Mutations at the interface of a nanobody and a CesT family chaperone

The target is a CesT family type III secretion system chaperone from Erwiniaceae. The site spans two helical segments, a loop and neighbouring strands, mixing hydrophobic and charged side chains. All structures and binding effects described here are computed, not measured.

Target sequence: MAASNALKNLLMPLLQAPGEAAPALEDSDSYTLSLSQDLLLELSETPQEFLTVSCLLDIPQERYDEWETLAILLQSNLLGMEHPPIITGLLIEQKKVILWTRQPFVVMDTQSMKVLVERFARQAEHVQAWLLESVETESVEE

Starting nanobody: EVQLVESGGGLVQAGGSLRLSCVASGIIESFDTVAWYRQPPGNERDWVATILFRATFYADSVKGRFTVSRDNAKNTLYLQMNSLEPEDTATYYCWDGDDNIWGQGTLVTVSS

Predicted complex (target, then binder):
């Protein structure tokens, strides 16, 4: 089965009130949730059998040009990361920061997905807000 | 014991706007999964939108026209409805997914 219902089936219990008809969702390899600051959280089955949660963040040119900013982003990927890890990447051609995490569907249930989405969304909004801060404000800190 | 009370329904002409409120009474420490549903006259209850913590998800029929939001200080869930159509006529309910509690509903009537 190419496009499985695994993602939809994992998401549906978070949307469907007990005793009600299932929300009308099209079968899809991905679903998008809205966050603040015009951020979009993508839940996708990519690669097959894996849940991937991702979010593209804007990075102002001034921040992109600052070595210290990029160093801090790299430090977020260190071994002390909380599990499941949320990886920070840089899309050089698009000049975007990407946050992403990936878990096999076989180890996920609705509760763990809810916890992961909540944690991911909080971190995406925090990092986006931090990236949009003025460089002058941050240069005061060591 | 938590109770949900919707308000803000009424009669509005097509193309108009309304803002619905859902106020949670009692002490709520978790209001992480909340949603709006609607029941058109003579029909089953349909899902409208969900807030999962800080992420929102919308039914296709309302995407771009409706916006859910939350004021945690007031334990209040909002539904901003713009560009209303007669097909949006329904009783609107809020649902607390953490406690599986429904409000009593507020009627929205959209005249053509």

Numbering is sequential along each chain rather than by an antibody scheme. Each mutant is made from the best design so far, the current lead. Mutated residues belong to the binder, and the residues they contact belong to the target.

The first mutation, L52I, alters a CDR2 leucine resting against target K114 and V117. Against the starting design, predicted binding is far better, and this mutant becomes the current lead. Isoleucine keeps both contacts and adds L14, suggesting that its branching fits better between the two helical segments.

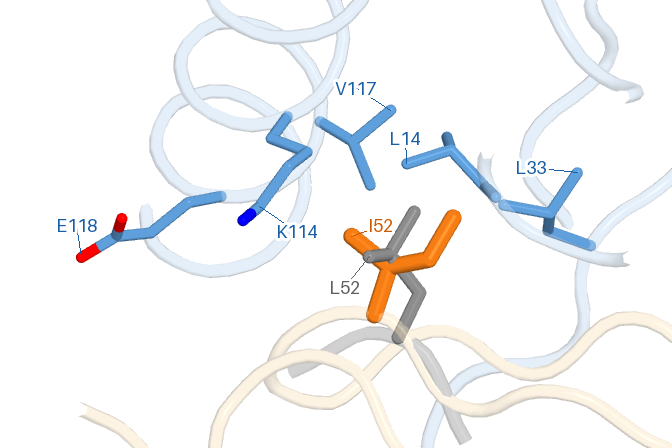
L52I, with the old side chain in gray, the new in orange, and target residues including L14, K114 and V117 in blue. The close-ups each come from a single predicted structure, whose polar contacts are dashed; the discussion ignores those that don't recur across predictions.

F57Q replaces a CDR2 ring lying against target L15, L25 and Y31. Carrying it, the binder is predicted to be greatly impaired relative to the current lead. No reliable bound arrangement emerges, perhaps because a polar amide suits this hydrophobic patch poorly.

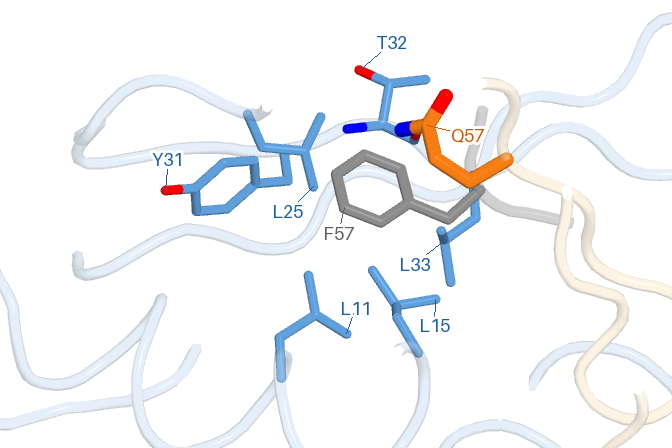
F57Q near target L15, L25 and Y31.

F53I/R54K/T56V/D98K changes CDR2 residues touching, respectively, target E118, the A121, R122 and E125 patch, and the S34 backbone, plus CDR3's salt bridge partner for K114. The takeaway is that predicted binding deteriorates sharply. I53 and V56 preserve their contacts, K54 keeps only the E125 salt bridge, and K98 disengages. Reversing the charge beside K114 is a plausible cause, though not an isolated one.

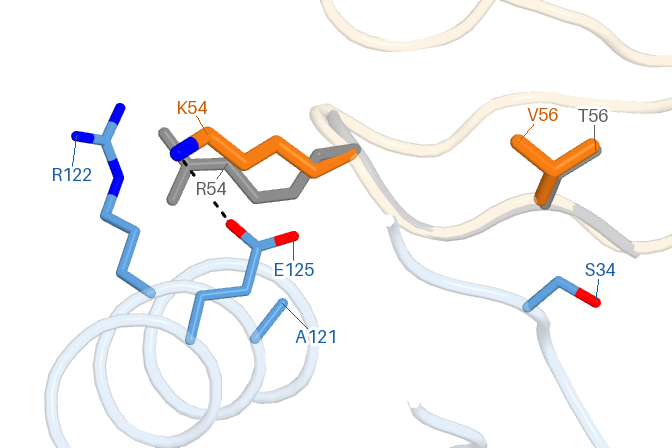
R54K and T56V with target S34, A121, R122 and E125.

F53G/F57I removes two rings, one against target E118 and the other against L15, L25 and Y31. Versus the current lead, the prediction is better, and both mutations are carried forward. G53 only grazes E118, I57 meets L25 and L33, and binder I52 exchanges V117 for E118. Less bulk may let CDR2 settle more comfortably, but neither mutation can be credited alone.

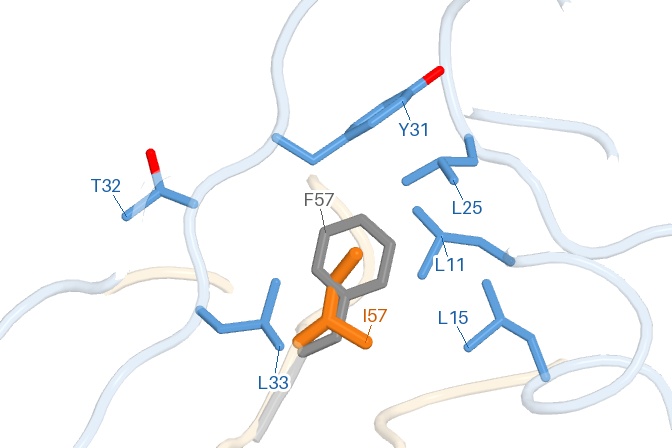
F57I among target L15, L25, Y31 and L33.

I57Y puts a ring where isoleucine touches target L25 and L33. With it, the binder is expected to bind much more weakly than the current lead. Tyrosine additionally reaches L15 and T32, but hydrogen bonds rearrange elsewhere, with binder Y37 losing its bond to the L15 backbone. The larger, more polar side chain may disturb the surrounding fit.

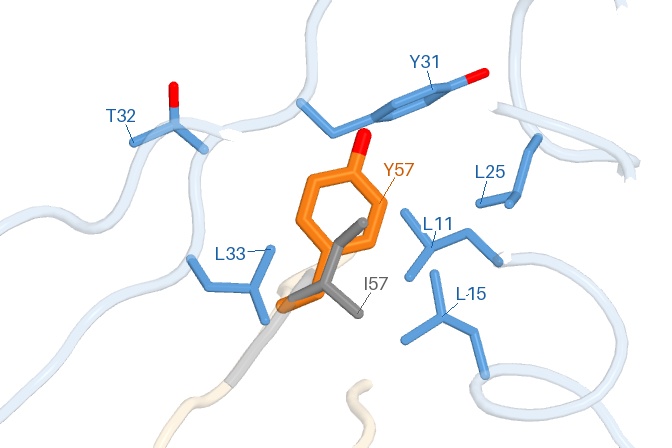
I57Y with target L15, L25, T32 and L33.

I57V/D98S shortens that same isoleucine and replaces the aspartate paired with target K114. The upshot is a steep fall in predicted binding. V57 touches L15 and L33 but not L25, and S98 has no lasting partner. Poorer packing, the missing salt bridge or both could be responsible.

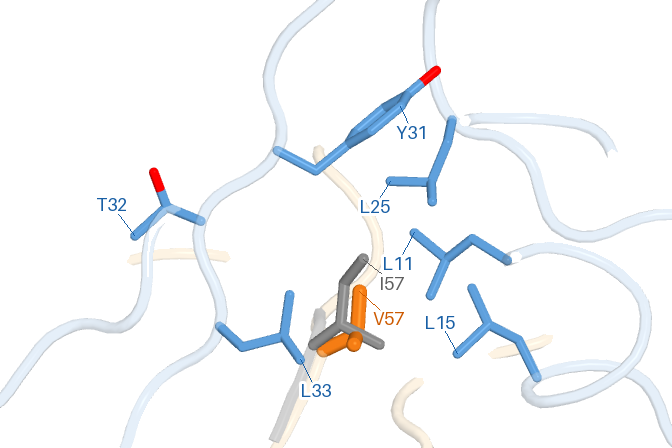
I57V beside target L15, L25 and L33.

In T33R/G53Y/A55T/D98Y, the original CDR1 threonine contacts target L14 and K114, the glycine grazes E118, the alanine touches L33 and the aspartate pairs with K114. Compared with the current lead, the computed result is far worse. The binder shifts, Y53 reaches L33, L35, V117 and A121, and Y98 loses the salt bridge. R33 sits near K114, so repulsion may compound the effects of added bulk.

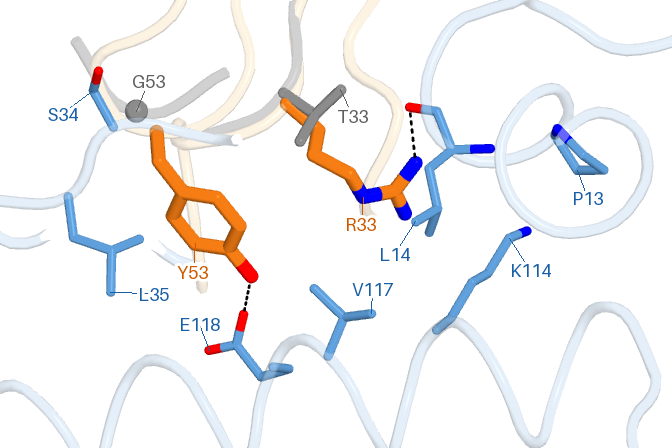
G53Y and T33R near target L14, L35, K114 and V117, with the old binder laid onto the new pose.

R54I replaces an arginine that lies along target A121, R122 and E125 and forms a salt bridge with E125. Carrying it, the binder is about unchanged in predicted binding, so the current lead stands. Isoleucine covers the same residues without the bridge, suggesting that this charge pair brings little net benefit.

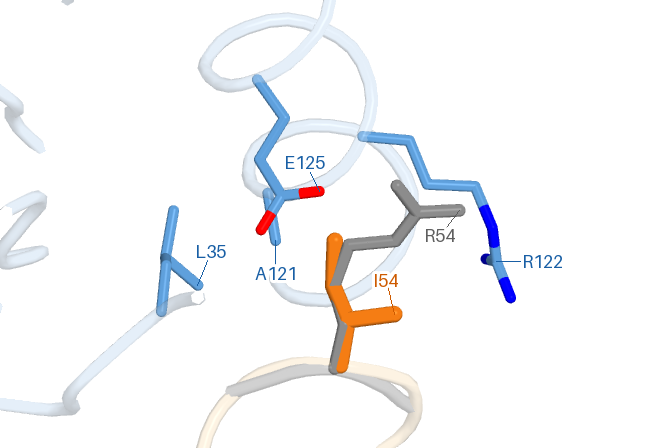
R54I against target A121, R122 and E125.

D32N neutralises a CDR1 aspartate close to the similarly charged target E118. The takeaway is that predicted binding holds roughly steady, and the mutation is not kept. Asparagine hydrogen bonds to E118, but competition from water may leave little to gain.

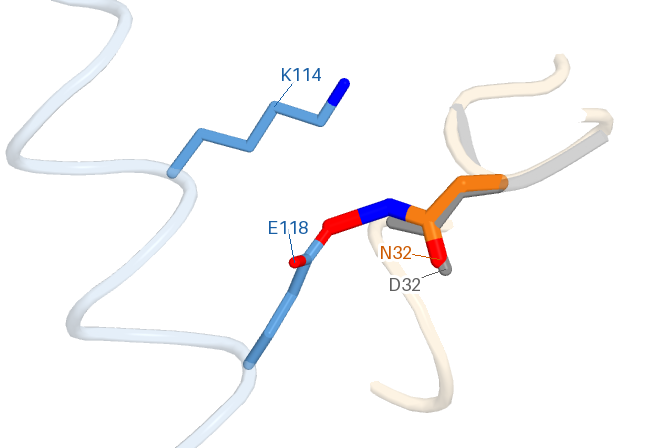
D32N near target K114 and E118.

A55F/W95I enlarges the alanine on target L33 and shrinks a CDR3 tryptophan covering Q16, A17 and P18. Against the current lead, modelled binding is far worse. F55 contacts a broad patch including L35, L41 and V117, while I95 merely brushes A17. Lost loop coverage may outweigh the new packing, or the phenylalanine may itself crowd the interface.

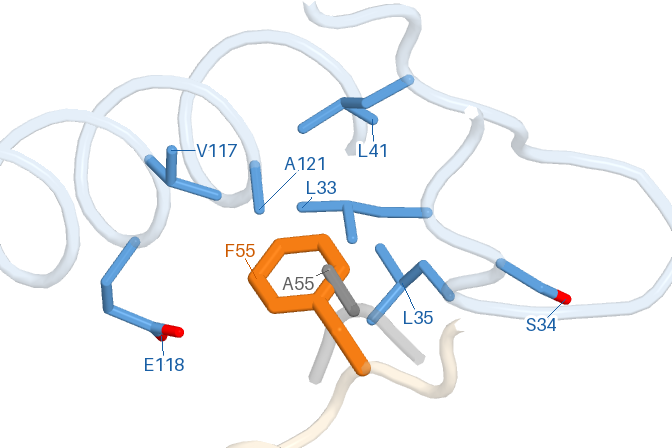
A55F among target L33, L35, L41 and V117.

E29I/F31W/V34M/G97H changes three CDR1 residues and one in CDR3, none in steady contact with the target. With these mutations, the binder is improved in predicted binding and becomes the current lead. H97 hydrogen bonds to the P13 backbone and rests on L14, W31 skims E118, and I29 and M34 remain unengaged. Histidine offers the most visible explanation, although its contribution is not separated from the others.

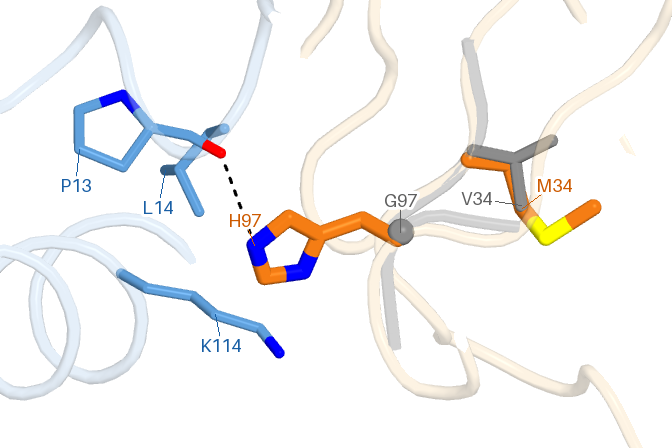
G97H and V34M with target P13, L14 and K114.

T33V/T50D/A55K/Y58F alters residues touching, respectively, target L14, the L14 backbone and L15, L33 and, faintly, S34. The upshot is that predicted binding deteriorates greatly. The binder cannot be placed with confidence, possibly because D50 and K55 bring charges to leucine surfaces where shedding water is costly.

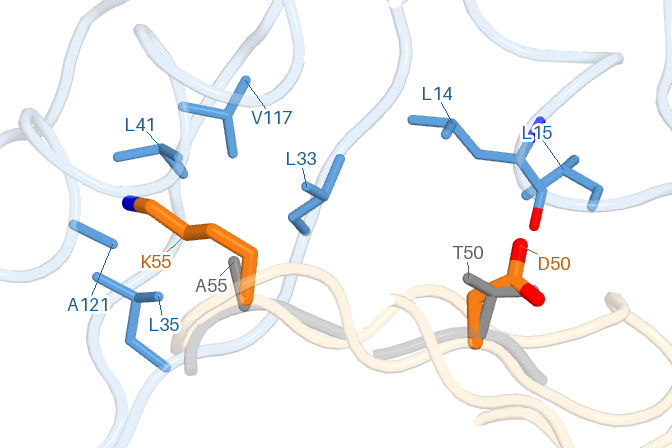
A55K and T50D near target L14, L15 and L33, with the mutant laid onto the earlier design's pose.

H97R exchanges the histidine contacting target P13 and L14. Versus the current lead, the prediction is about equivalent, and histidine stays. Arginine reproduces the backbone hydrogen bond and the packing, which suggests that either side chain can fill this role.

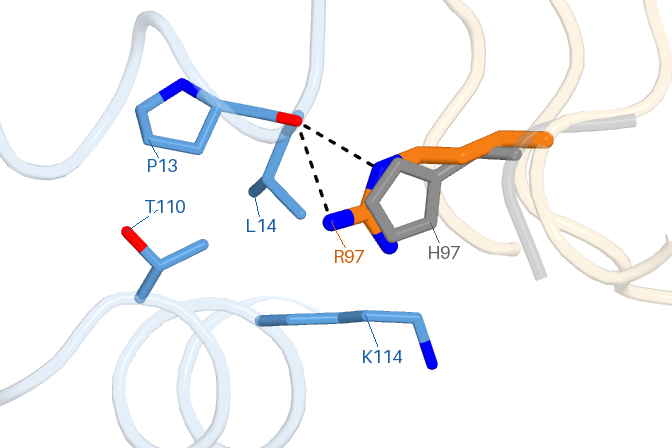
H97R beside target P13 and L14.

R54T/D98Y replaces the salt bridge partners of target E125 and K114. Carrying both, the binder is predicted to bind less well than the current lead. T54 hydrogen bonds to E125 but loses its packing on the helix, and Y98 finds no stable contact. Since R54I is tolerated, the lost packing or K114 bridge seems a likelier cause than the lost E125 bridge.

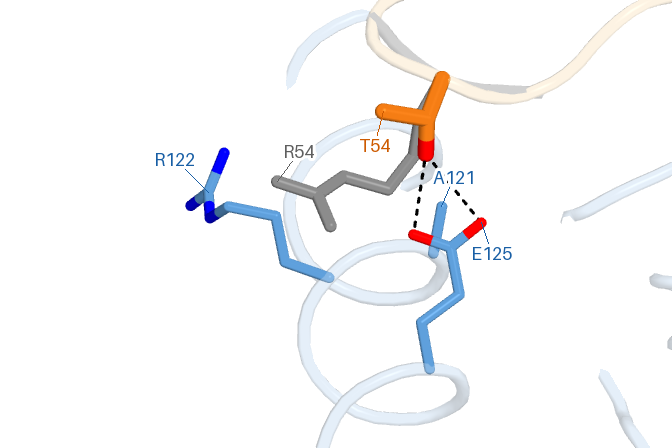
R54T with target A121, R122 and E125.

T50V/R54Y changes a threonine that bonds to the target's L14 backbone and touches L15, along with the arginine on A121, R122 and E125. The takeaway is a large decline in computed binding. Both new residues keep their packing but lose their polar interactions, and binder Y37 stops resting on A17 and E20. Removal of the threonine hydroxyl is a reasonable suspect, though tyrosine's bulk may contribute.

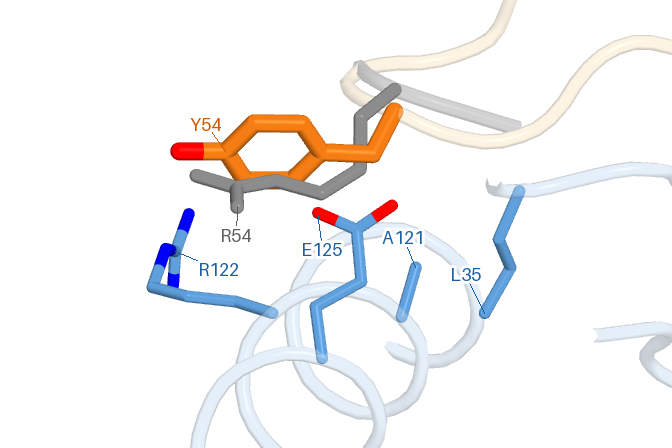
R54Y against target A121, R122 and E125.

T33I/I52A/G53A/R54P alters the threonine on target L14, the isoleucine spanning L14, K114, V117 and E118, the glycine near E118 and the arginine paired with E125. Compared with the current lead, predicted binding is far worse. A52 loses steady contact, P54 retains packing alone, and binder D98 loses its K114 salt bridge. An emptied hydrophobic contact and a proline constraint on CDR2 could both matter.

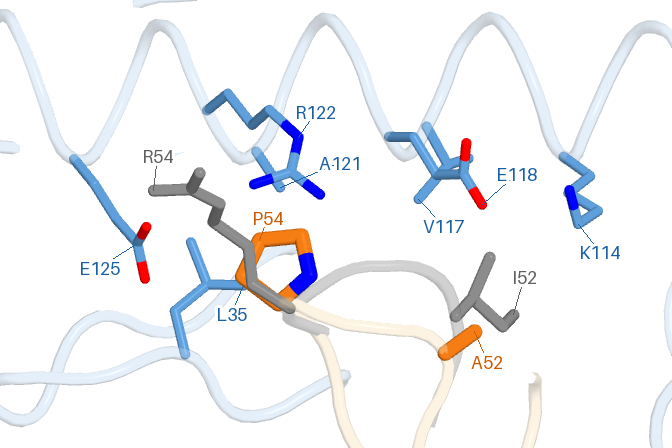
R54P and I52A with target K114, V117, E118, A121 and E125.

R54V again replaces the arginine lying along target A121, R122 and E125. With valine, the binder is essentially unchanged in predicted binding, and the current lead is retained. V54 touches A121 and E125, so modest nonpolar packing appears sufficient here.

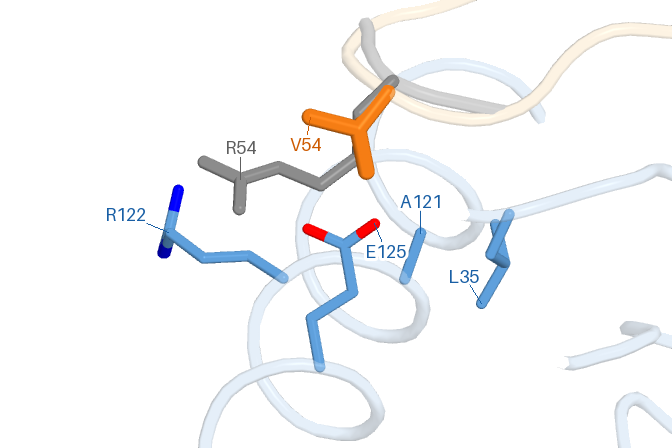
R54V near target A121, R122 and E125.

The best design overall carries E29I/F31W/V34M/L52I/F53G/F57I/G97H. It is predicted to bind far better than the starting nanobody, with a confidently modelled interface.

Final nanobody: EVQLVESGGGLVQAGGSLRLSCVASGIIISWDTMAWYRQPPGNERDWVATIIGRATIYADSVKGRFTVSRDNAKNTLYLQMNSLEPEDTATYYCWDHDDNIWGQGTLVTVSS

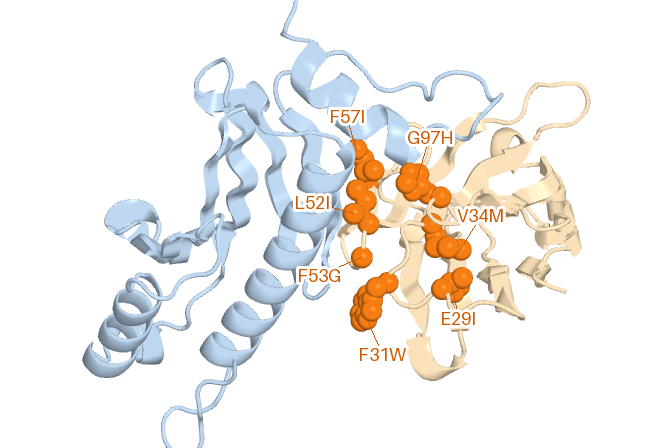
The whole final complex, with the target in pale blue, the binder in pale orange and side chains that differ from the start as orange spheres.

For this target, the predictions favor compact hydrophobic side chains in CDR2. The clearest case is isoleucine at binder position 52, between target L14 and V117. Isoleucine also suits position 57, against target Y31 and L33, where glutamine and tyrosine each fare badly. Position 54 is more permissive, accepting arginine, isoleucine or valine, while histidine or arginine at 97 can bond to the target's P13 backbone. Binder Y37, R45, W47 and W102 line the target's L15 to P23 stretch, though their preferences are untested, and binder T56 pairs backbone to backbone with target S34.

More tentatively, because the evidence comes from combined mutations, the predictions favor small residues at binder positions 53 and 55, threonine at 50 for the target's L14 backbone, tryptophan at 95 over its loop, and aspartate at 98 opposite its K114. They argue against putting charge on the leucine surfaces, placing positive residues at 33 or 98, and adding bulk merely to touch more of the target.